Designing an antibody Fv against an Alistipes N-acetyltransferase

The starting design is an antibody Fv that sits against strands and loops of an N-acetyltransferase from Alistipes sp.

Target sequence: MAKHNVKNNRDEERYEMEVDGELAVIEYDFPQEGVIVLTHTFVPEHLEGRGLGSELVEAVLGDIRDQGWKMVPQCGFVAHYVQRHPQWEELLYNEVTVE

Starting design: VH: QVQLQESGPGLVAPSQSLSITCTVSGFSLTSYDVNWVRQPPGKGLEWLGMISDSGRSYYNSALKSRLSISKDNSKSQVFLKMNSLHTDDTARYYCARKHDAPLDYWGQGTTLTVSS VL: DIVLTQSPASLSASVGETVTITCRASGNIFGFLAWYQQKQGKSPQLLVYSASKLADGVPSRFSGSGSGTQYSLKINSLQPEDFGSYYCQHHLRRPYTFGGGTKLEIK

Backbone model:
Amino acid sequence: MAKHNVKNNRDEERYEMEVDGELAVIEYDFPQEGVIVLTHTFVPEHLEGRGLGSELVEAVLGDIRDQGWKMVPQCGFVAHYVQRHPQWEELLYNEVTVE
Amino acid sequence: QVQLQESGPGLVAPSQSLSITCTVSGFSLTSYDVNWVRQPPGKGLEWLGMISDSGRSYYNSALKSRLSISKDNSKSQVFLKMNSLHTDDTARYYCARKHDAPLDYWGQGTTLTVSS
Amino acid sequence: DIVLTQSPASLSASVGETVTITCRASGNIFGFLAWYQQKQGKSPQLLVYSASKLADGVPSRFSGSGSGTQYSLKINSLQPEDFGSYYCQHHLRRPYTFGGGTKLEIK
């Protein structure tokens, strides 16, 4: 199983995973200290179908947990991922539900 | 102690460009975001855009083709540029600070009139 | 972009009354809503953020509430200095759009 490094690029306000010279990203904003809003997920088209979006989400959720943050998944990919992997529901900001 | 102050040209002809400077004191531009908001006479508030503590700019989508926001951290100045002015751009222009609390300190604003 | 709709657009009330102004978001903003007061000829001032947190120095007769897409600002025991315009703004994510405003006239 190949694992790619995921970097939190604070200057660009996004998580980045570089694969074959291209970036898969999850963009974010902070509406308050300790709460991260995940606003957009992008995986380059030719990298689709390789499970790379799921790998990126898992790494991002792991970092959010390690930082002690709560999250608001405002992109459908992350929201759907959490819906199917309920162990990550504990990271949801207290008024957030995934449907 | 925290202060923001806008300065601009006051009167500008249509099709010209606007440049407004927000000078801040009492806080560092590397620790806080600065937002720009305008208000046409007798009308409501319109968010124009912002520059983050790391220097990334974000814009109102309706205006982004004409807007540029930049800053000089060492001079404690934030700059708003707007090209291709028309009379609808007549407004009071504010800069305001953001961190956890949104727009907690505002400048007094500076009035721009776009008239031939 | 998230659109905020304020109501009413204007209202008149007497000193001592309690008034409520509402703000409806086009999508869930998860409590990340702020309220500003703007007195005639002055800059806006932050009253409330994160739906219900009072900004420093704001009198306790102001309170904010709401969740999801529906939010309110309540002013108890209205004072003469409370007249002016009130704006909501969300701070969930960029762009941080404003509501259209509510003009409060005291009679």
């Amino acid at each position: 199983m190949a694992k790619h490094n995921v970097k939190n690029n604070r200057d660009e306000e996004r998580y980045e995973m570089e694969v074959d010279g291209e970036l898969a990203v999850i963009e974010y904003d902070f509406p308050q200290e300790g709460v991260i809003v995940l606003t957009h997920t992008f995986v380059p088209e030719h990298l689709e179908g390789r499970g790379l979006g799921s790998e990126l989400v898992e790494a991002v959720l792991g970092d959010i947990r390690d930082q002690g943050w709560k999250m608001v998944p405002q992109c459908g990919f992350v929201a759907h991922y959490v819906q199917r992997h309920p162990q990550w529901e504990e990271l949801l900001y207290n008024e957030v539900t995934v449907e | 102690q925290v202060q923001l102050q806008e300065s601009g040209p006051g009167l500008v002809a249509p099709s010209q460009s606007l440049s407004i400077t927000c000078t801040v004191s009492g806080f560092s531009l590397t620790s806080y975001d600065v937002n720009w908001v305008r208000q046409p006479p007798g009308k409501g508030l319109e968010w124009l855009g912002m520059i983050s503590d790391s220097g990334r700019s974000y814009y109102n989508s309706a205006l982004k083709s004409r807007l540029s926001i930049s800053k000089d951290n060492s001079k404690s100045q934030v700059f708003l540029k707007m090209n291709s002015l028309h009379t609808d751009d007549t407004a009071r222009y504010y800069c305001a600070r953001k961190h956890d609390a949104p727009l907690d300190y505002w400048g007094q604003g500076t009035t721009l009139t776009v008239s031939s | 972009d998230i659109v905020l709709t304020q109501s009413p657009a204007s209202l008149s009330a007497s000193v001592g009354e309690t008034v409520t102004i509402t703000c409806r978001a086009s999508g869930n903003i998860f409590g990340f809503l702020a309220w500003y007061q703007q007195k005639q000829g002055k800059s806006p001032q932050l009253l409330v953020y994160s739906a219900s947190k009072l900004a420093d120095g704001v009198p306790s007769r102001f309170s904010g509430s709401g969740s999801g897409t529906q939010y309110s600002l309540k002013i108890n025991s209205l004072q003469p200095e409370d007249f002016g315009s009130y704006y909501c703004q969300h701070h969930l994510r960029r762009p941080y759009t404003f509501g259209g405003g509510t003009k409060l006239e005291i009679k």

Numbering is sequential along each chain. Heavy-chain S54, R56 and Y58 meet the target's acidic D11, E12 and E13, and heavy-chain D100 lies beside target E33. Light-chain F30, F32 and L92 cover a largely nonpolar surface that includes target P31, V35, V37 and V72, while light-chain R94 forms salt bridges with target E13 and D29. All structures here are predicted, and every binding outcome is computed from them rather than measured.

1. Q: What follows from R to N at heavy-chain position 56, with S to D at light-chain position 50? A: Predicted affinity falls sharply, and the starting design remains the current lead. R56 had a salt bridge to target E12, and S50 a hydrogen bond to target Q32. The variant cannot be placed reliably, so its contacts are unknown, but a more negative binder plausibly suits this acidic site poorly.

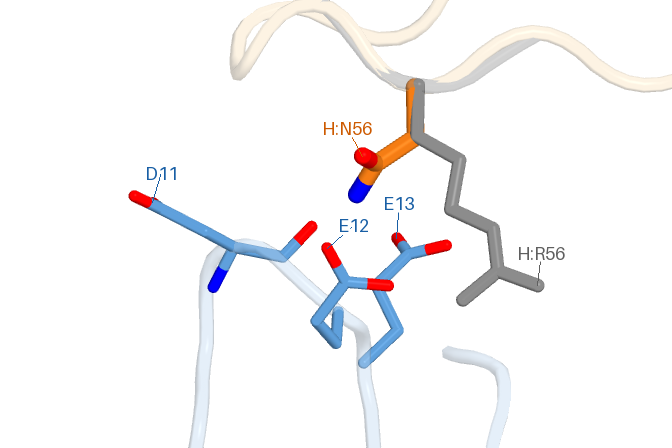
R to N at heavy-chain position 56 is overlaid on the earlier pose, with the old side chain gray, the new one orange, and target D11, E12 and E13 blue. These views use one predicted model apiece and draw its polar contacts as dashes; the description keeps to bonds found in a majority of the models.

2. Q: How does the heavy chain fare with R to D at position 56 and D to L at position 100? A: The variant is far less likely to bind, by the model, and is dropped. No dependable pose emerges. Reversing the charge beside target E12 could turn attraction into repulsion, while leucine cannot supply D100's side-chain hydrogen bond to the target E33 backbone.

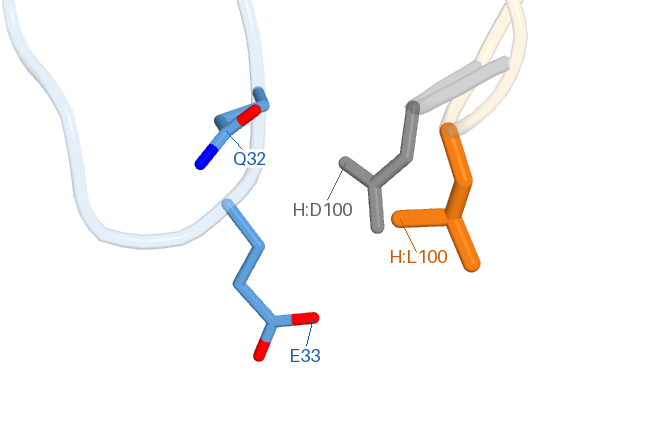
D to L at heavy-chain position 100 is overlaid on the earlier pose beside target Q32 and E33.

3. Q: What about A to G at heavy-chain position 101, with H to Y at light-chain position 91? A: This design is predicted to bind better and becomes the current lead. Y91 trades histidine's hydrogen bond to the target P31 backbone for packing against that proline. G101 grazes P31, where alanine had no stable contact. Aromatic rings pack well on proline, which may explain the gain, though neither substitution is tested alone.

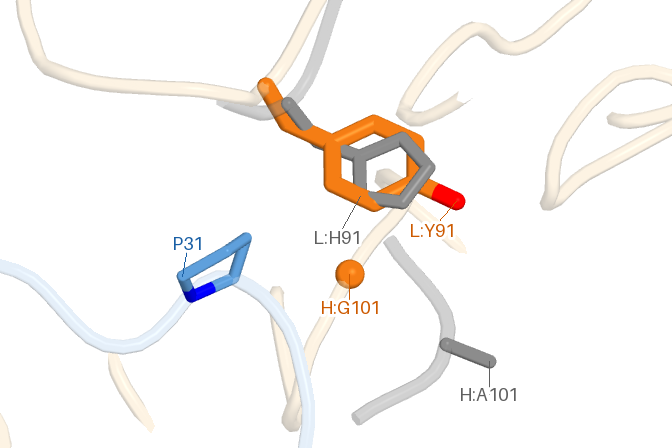
H to Y at light-chain position 91 and A to G at heavy-chain position 101 appear with target P31.

4. Q: What happens when the light chain takes F to W at position 30 and R to H at position 94? A: Predicted affinity drops steeply, so the current lead stands. W30 preserves packing on target V72, Y93 and E95 and adds a backbone hydrogen bond. H94, however, loses the salt bridges to target E13 and D29. Placing a shorter, mostly neutral side chain between these acids is the likelier cause.

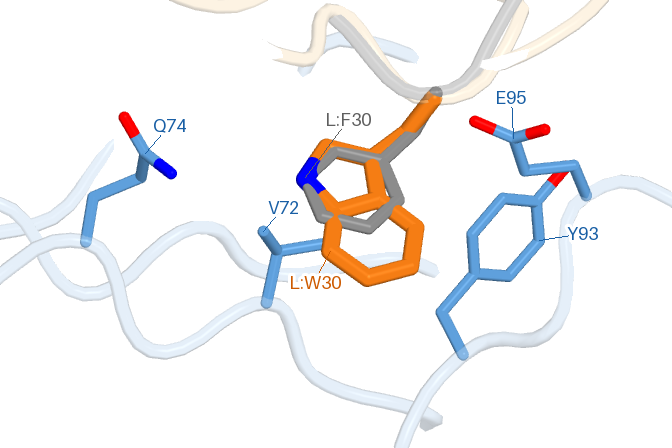
F to W at light-chain position 30 is shown with target V72, Q74, Y93 and E95.

5. Q: How do R to K at position 94 and Y to W at position 96, both light-chain, compare? A: Predicted affinity is about level, and the pair is not kept. K94 retains both salt bridges but lacks arginine's hydrogen bond to the target Y28 backbone. W96 has no hydroxyl to bond with target D29 and finds no lasting contact.

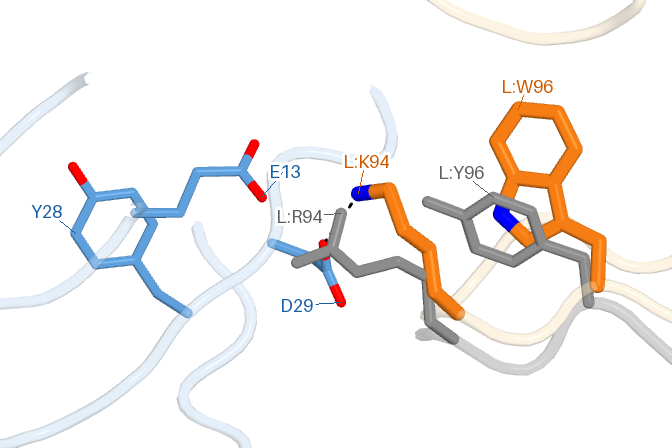
R to K at light-chain position 94 and Y to W at position 96 appear with target E13, Y28 and D29.

6. Q: What comes of S to T at heavy-chain position 54, with F to D at light-chain position 30? A: By the model, binding is about as likely as before, and neither is adopted. T54 still rests on target D11 but loses the hydrogen bond to its backbone. D30 keeps only target Y93 of phenylalanine's packing partners. The contacts do not clearly explain why these losses cost so little.

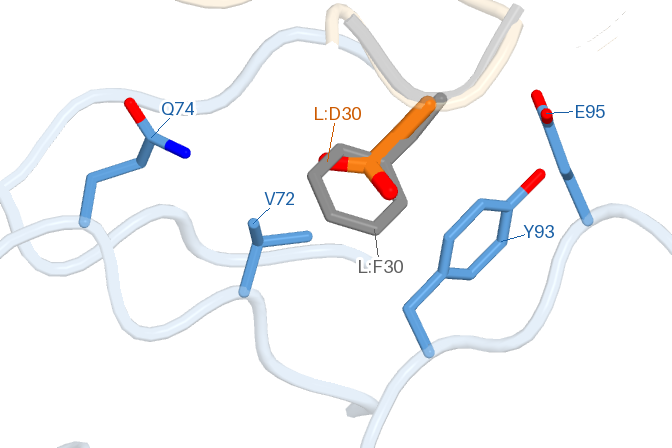
F to D at light-chain position 30 is shown with target V72, Q74, Y93 and E95.

7. Q: What does R to K at light-chain position 94 do alone? A: Predicted affinity rises, and K94 enters the current lead. Lysine keeps the salt bridges to target E13 and D29 while giving up the Y28 bond and the packing on D29, so no added contact explains the gain. Its compact charged tip may fit better. Comparison with round 5 suggests that W96 cancels this benefit.

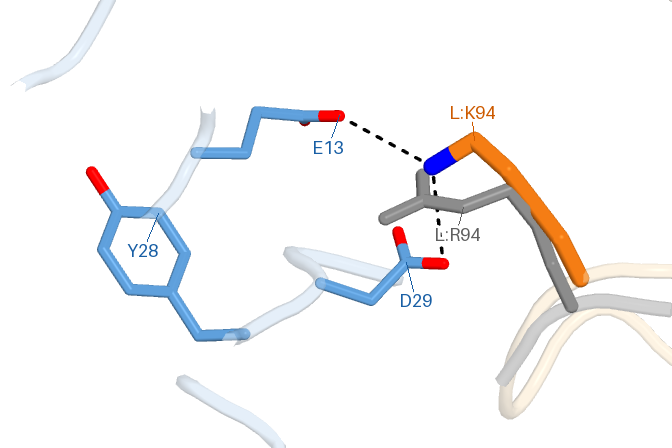
R to K at light-chain position 94 appears with target E13, Y28 and D29.

8. Q: What is the effect of Y to N at heavy-chain position 58, with F to Y at light-chain position 30? A: The design is more likely to bind, by the model, and both carry forward. Y30 lies against target V72, Y93 and V96, where F30 in the preceding lead reached only V72. N58 gives up a hydrogen bond to target E13, but heavy-chain R56 gains a salt bridge there. Either the broader packing or the new charge pairing could be responsible.

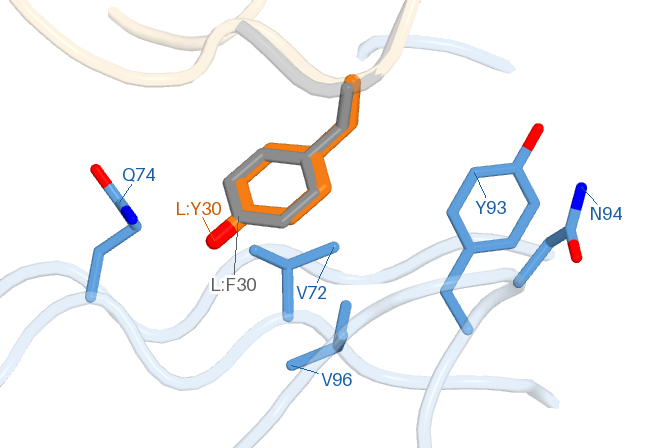
F to Y at light-chain position 30 is shown with target V72, Q74, Y93, N94 and V96.

9. Q: What about S to P at heavy-chain position 54, with R to A at light-chain position 93? A: Predicted binding hardly changes, and the current lead stays. P54 packs against target D11, which serine only brushed. A93 contacts target D29 in place of T39, suggesting that the long, charged arginine is dispensable here.

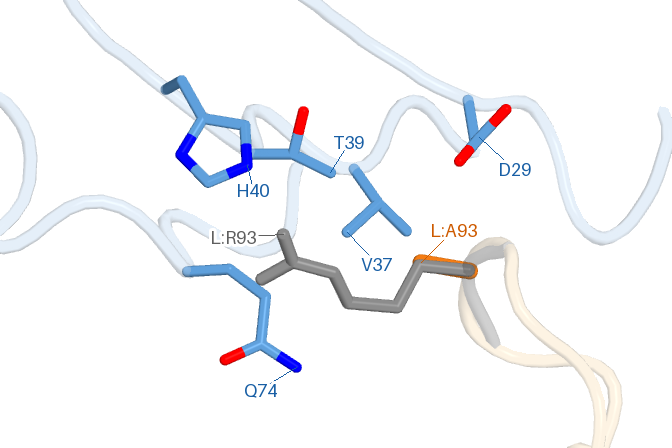
R to A at light-chain position 93 appears with target D29, V37, T39, H40 and Q74.

10. Q: How does the light chain fare with Y to T at position 30 and R to L at position 93? A: The variant is predicted to bind worse and is set aside. The small T30 only skims the target V72, Y93 and V96 surface that tyrosine covered. L93 maintains the contact with target T39, so lost packing at position 30 is the more plausible cause, although round 6 tolerates a small residue there in an earlier lead.

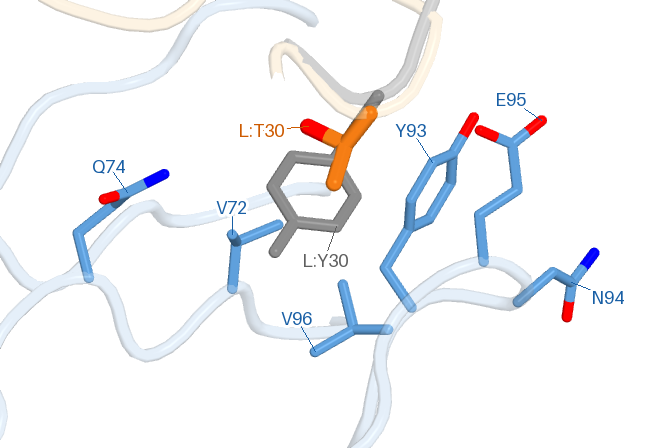
Y to T at light-chain position 30 is shown near target V72, Y93, E95 and V96.

11. Q: What follows from D to L at heavy-chain position 100, with K to R at light-chain position 94? A: Predicted affinity holds roughly steady, and neither is kept. L100 still packs against target Q32 and E33, shedding both a hydrogen bond and a close approach of like charges. R94 keeps both salt bridges. Given round 7, a benefit from leucine might offset a cost from arginine.

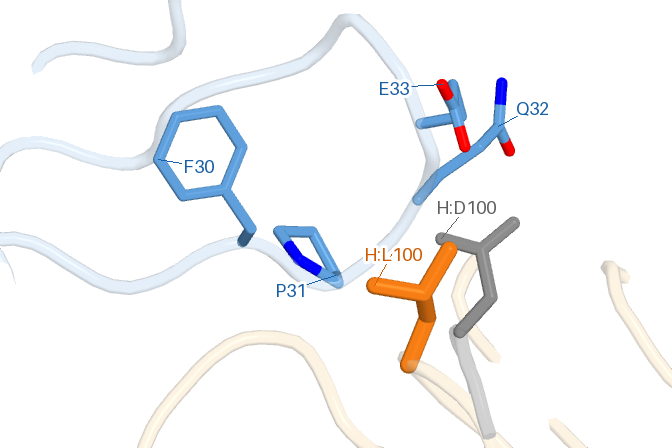
D to L at heavy-chain position 100 appears with target F30, P31, Q32 and E33.

12. Q: What happens with N to F at heavy-chain position 58 and Y to E at light-chain position 91? A: Binding becomes much less likely, by the model, and the pair is discarded. F58, like asparagine, scarcely reaches target E13, and heavy-chain R56 loses its salt bridge there. E91 gives up most of the contact with target P31. Exchanging a ring for a carboxylate beside proline probably contributes to the fall.

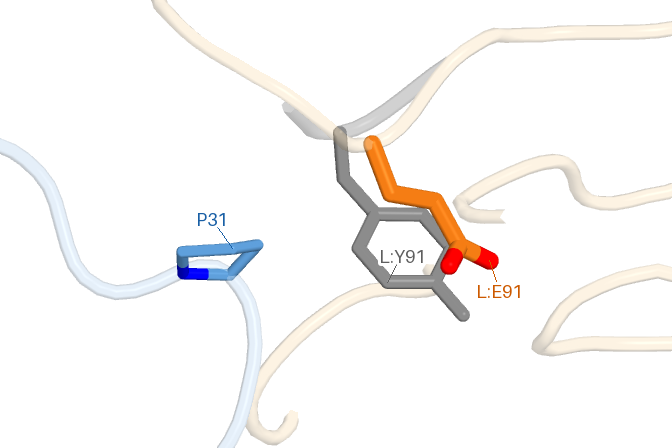
Y to E at light-chain position 91 is shown with target P31.

13. Q: What comes of D to K at heavy-chain position 100, with L to M at light-chain position 92? A: The design is predicted to bind about as well, leaving the current lead in place. K100 turns the like-charge encounter with target E33 into a salt bridge and packs against target F30. M92 keeps target Q74 but loses V37. The two effects may cancel, or both may be small.

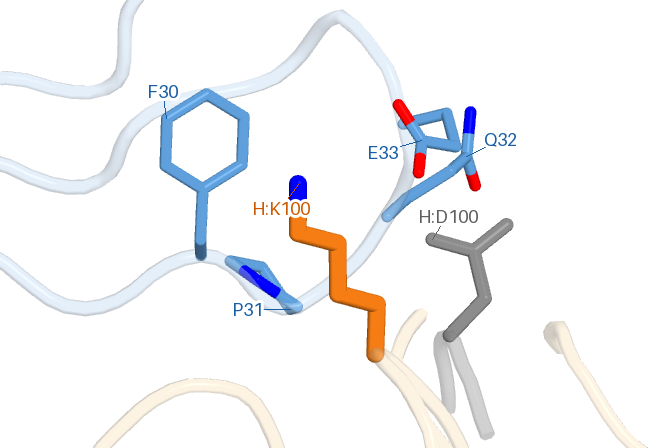
D to K at heavy-chain position 100 appears with target F30, P31, Q32 and E33.

14. Q: What about R to S at heavy-chain position 56, with F to Y at light-chain position 32? A: Predicted affinity plunges, and neither carries forward. The Fv adopts a different pose, with S56 making no stable contact. Y32 leaves target P31, Q32, V35 and Y93 and merely brushes R14, L23 and V25. Losing R56's salt bridges, adding a hydroxyl at a packed site, or both could unsettle the interface.

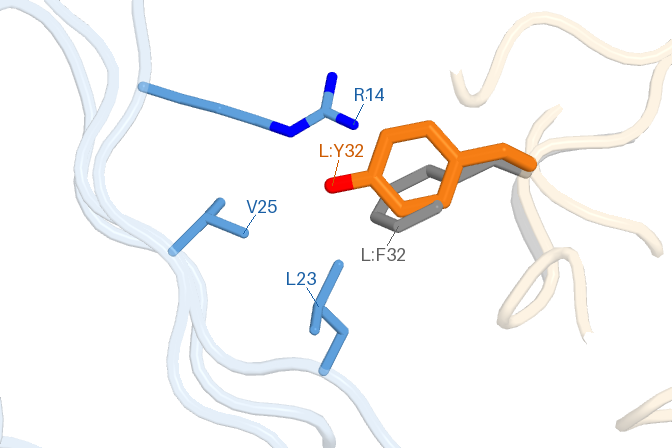
F to Y at light-chain position 32 is shown near target R14, L23 and V25, with the old binder laid onto the new pose.

15. Q: How does the light chain fare with F to I at position 32 and L to Y at position 92? A: This variant is predicted to bind far worse and is dropped. I32 keeps target P31 and Y93 but loses Q32 and V35. Y92 adds packing on target V72 and a hydrogen bond to Q74, and further hydrogen bonds appear elsewhere. These additions may fail to replace phenylalanine's broad ring, or the bulkier Y92 may carry its own cost.

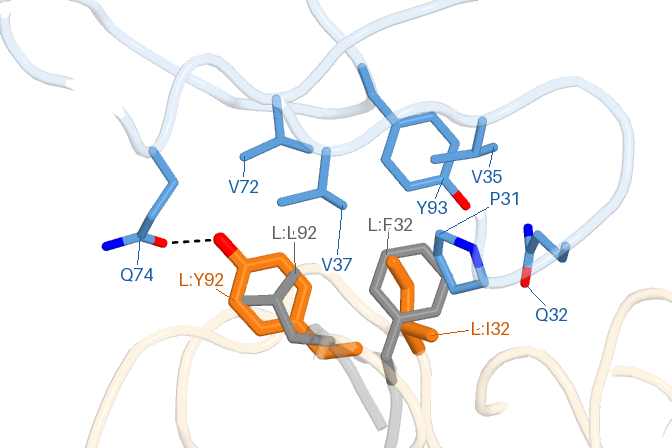
F to I at light-chain position 32 and L to Y at position 92 appear with target P31, Q32, V35, V37, V72, Q74 and Y93.

16. Q: What does S to G at light-chain position 50 do? A: Predicted affinity is essentially unchanged, and serine stays. In the current lead S50 only grazes target Q32, and glycine makes no steady contact, so there seems little to lose.

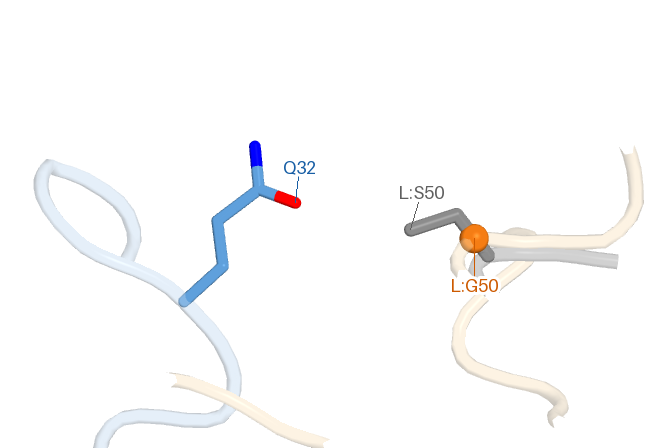
S to G at light-chain position 50 is shown with target Q32.

17. Q: What follows from G to M at heavy-chain position 101, with R to K at light-chain position 93? A: The model finds binding about equally likely, and the current lead is retained. M101 loses glycine's faint contact with target P31. K93 stays against target T39 and adds a hydrogen bond to Q74, with no evident net benefit.

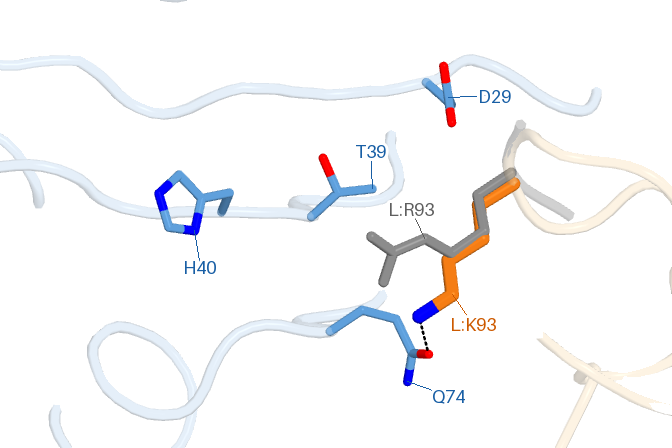
R to K at light-chain position 93 appears with target D29, T39, H40 and Q74.

The best design overall comes from round 8 and is predicted to bind far better than the start, with a confidently modelled interface. Its heavy chain carries Y to N at position 58 and A to G at position 101. Its light chain carries F to Y at position 30, H to Y at position 91 and R to K at position 94.

Final design: VH: QVQLQESGPGLVAPSQSLSITCTVSGFSLTSYDVNWVRQPPGKGLEWLGMISDSGRSNYNSALKSRLSISKDNSKSQVFLKMNSLHTDDTARYYCARKHDGPLDYWGQGTTLTVSS VL: DIVLTQSPASLSASVGETVTITCRASGNIYGFLAWYQQKQGKSPQLLVYSASKLADGVPSRFSGSGSGTQYSLKINSLQPEDFGSYYCQHYLRKPYTFGGGTKLEIK

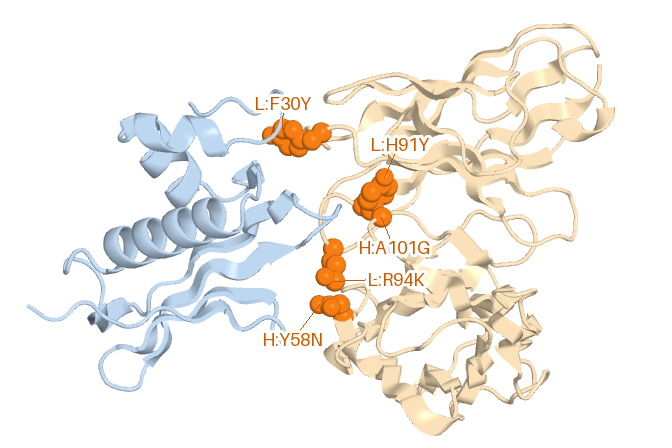
The final complex shows the target in pale blue and the binder in pale orange, with side chains that differ from the start as orange spheres.

The predictions favor positive charges facing the target's acids: heavy-chain R56 at target E12 and E13, and light-chain K94 at target E13 and D29. Arginine also serves at position 94, but lysine does better in the direct comparison. Light-chain Y96 appears worth keeping for its hydrogen bond to target D29.

They also favor light-chain aromatic packing, with Y91 and F32 against target P31, F32 extending to V35 and Y93, and Y30 over V72, Y93 and V96, though the need for a ring at position 30 is less certain. Light-chain L92 adds an aliphatic contact with target V37. Heavy-chain positions 54, 100 and 101 and light-chain position 93 seem more permissive.

By the model, the changes to avoid are removing the positive charge at heavy-chain position 56 or light-chain position 94, placing an acid at light-chain position 91, and replacing light-chain F32. Each of these warnings is inferred from paired substitutions.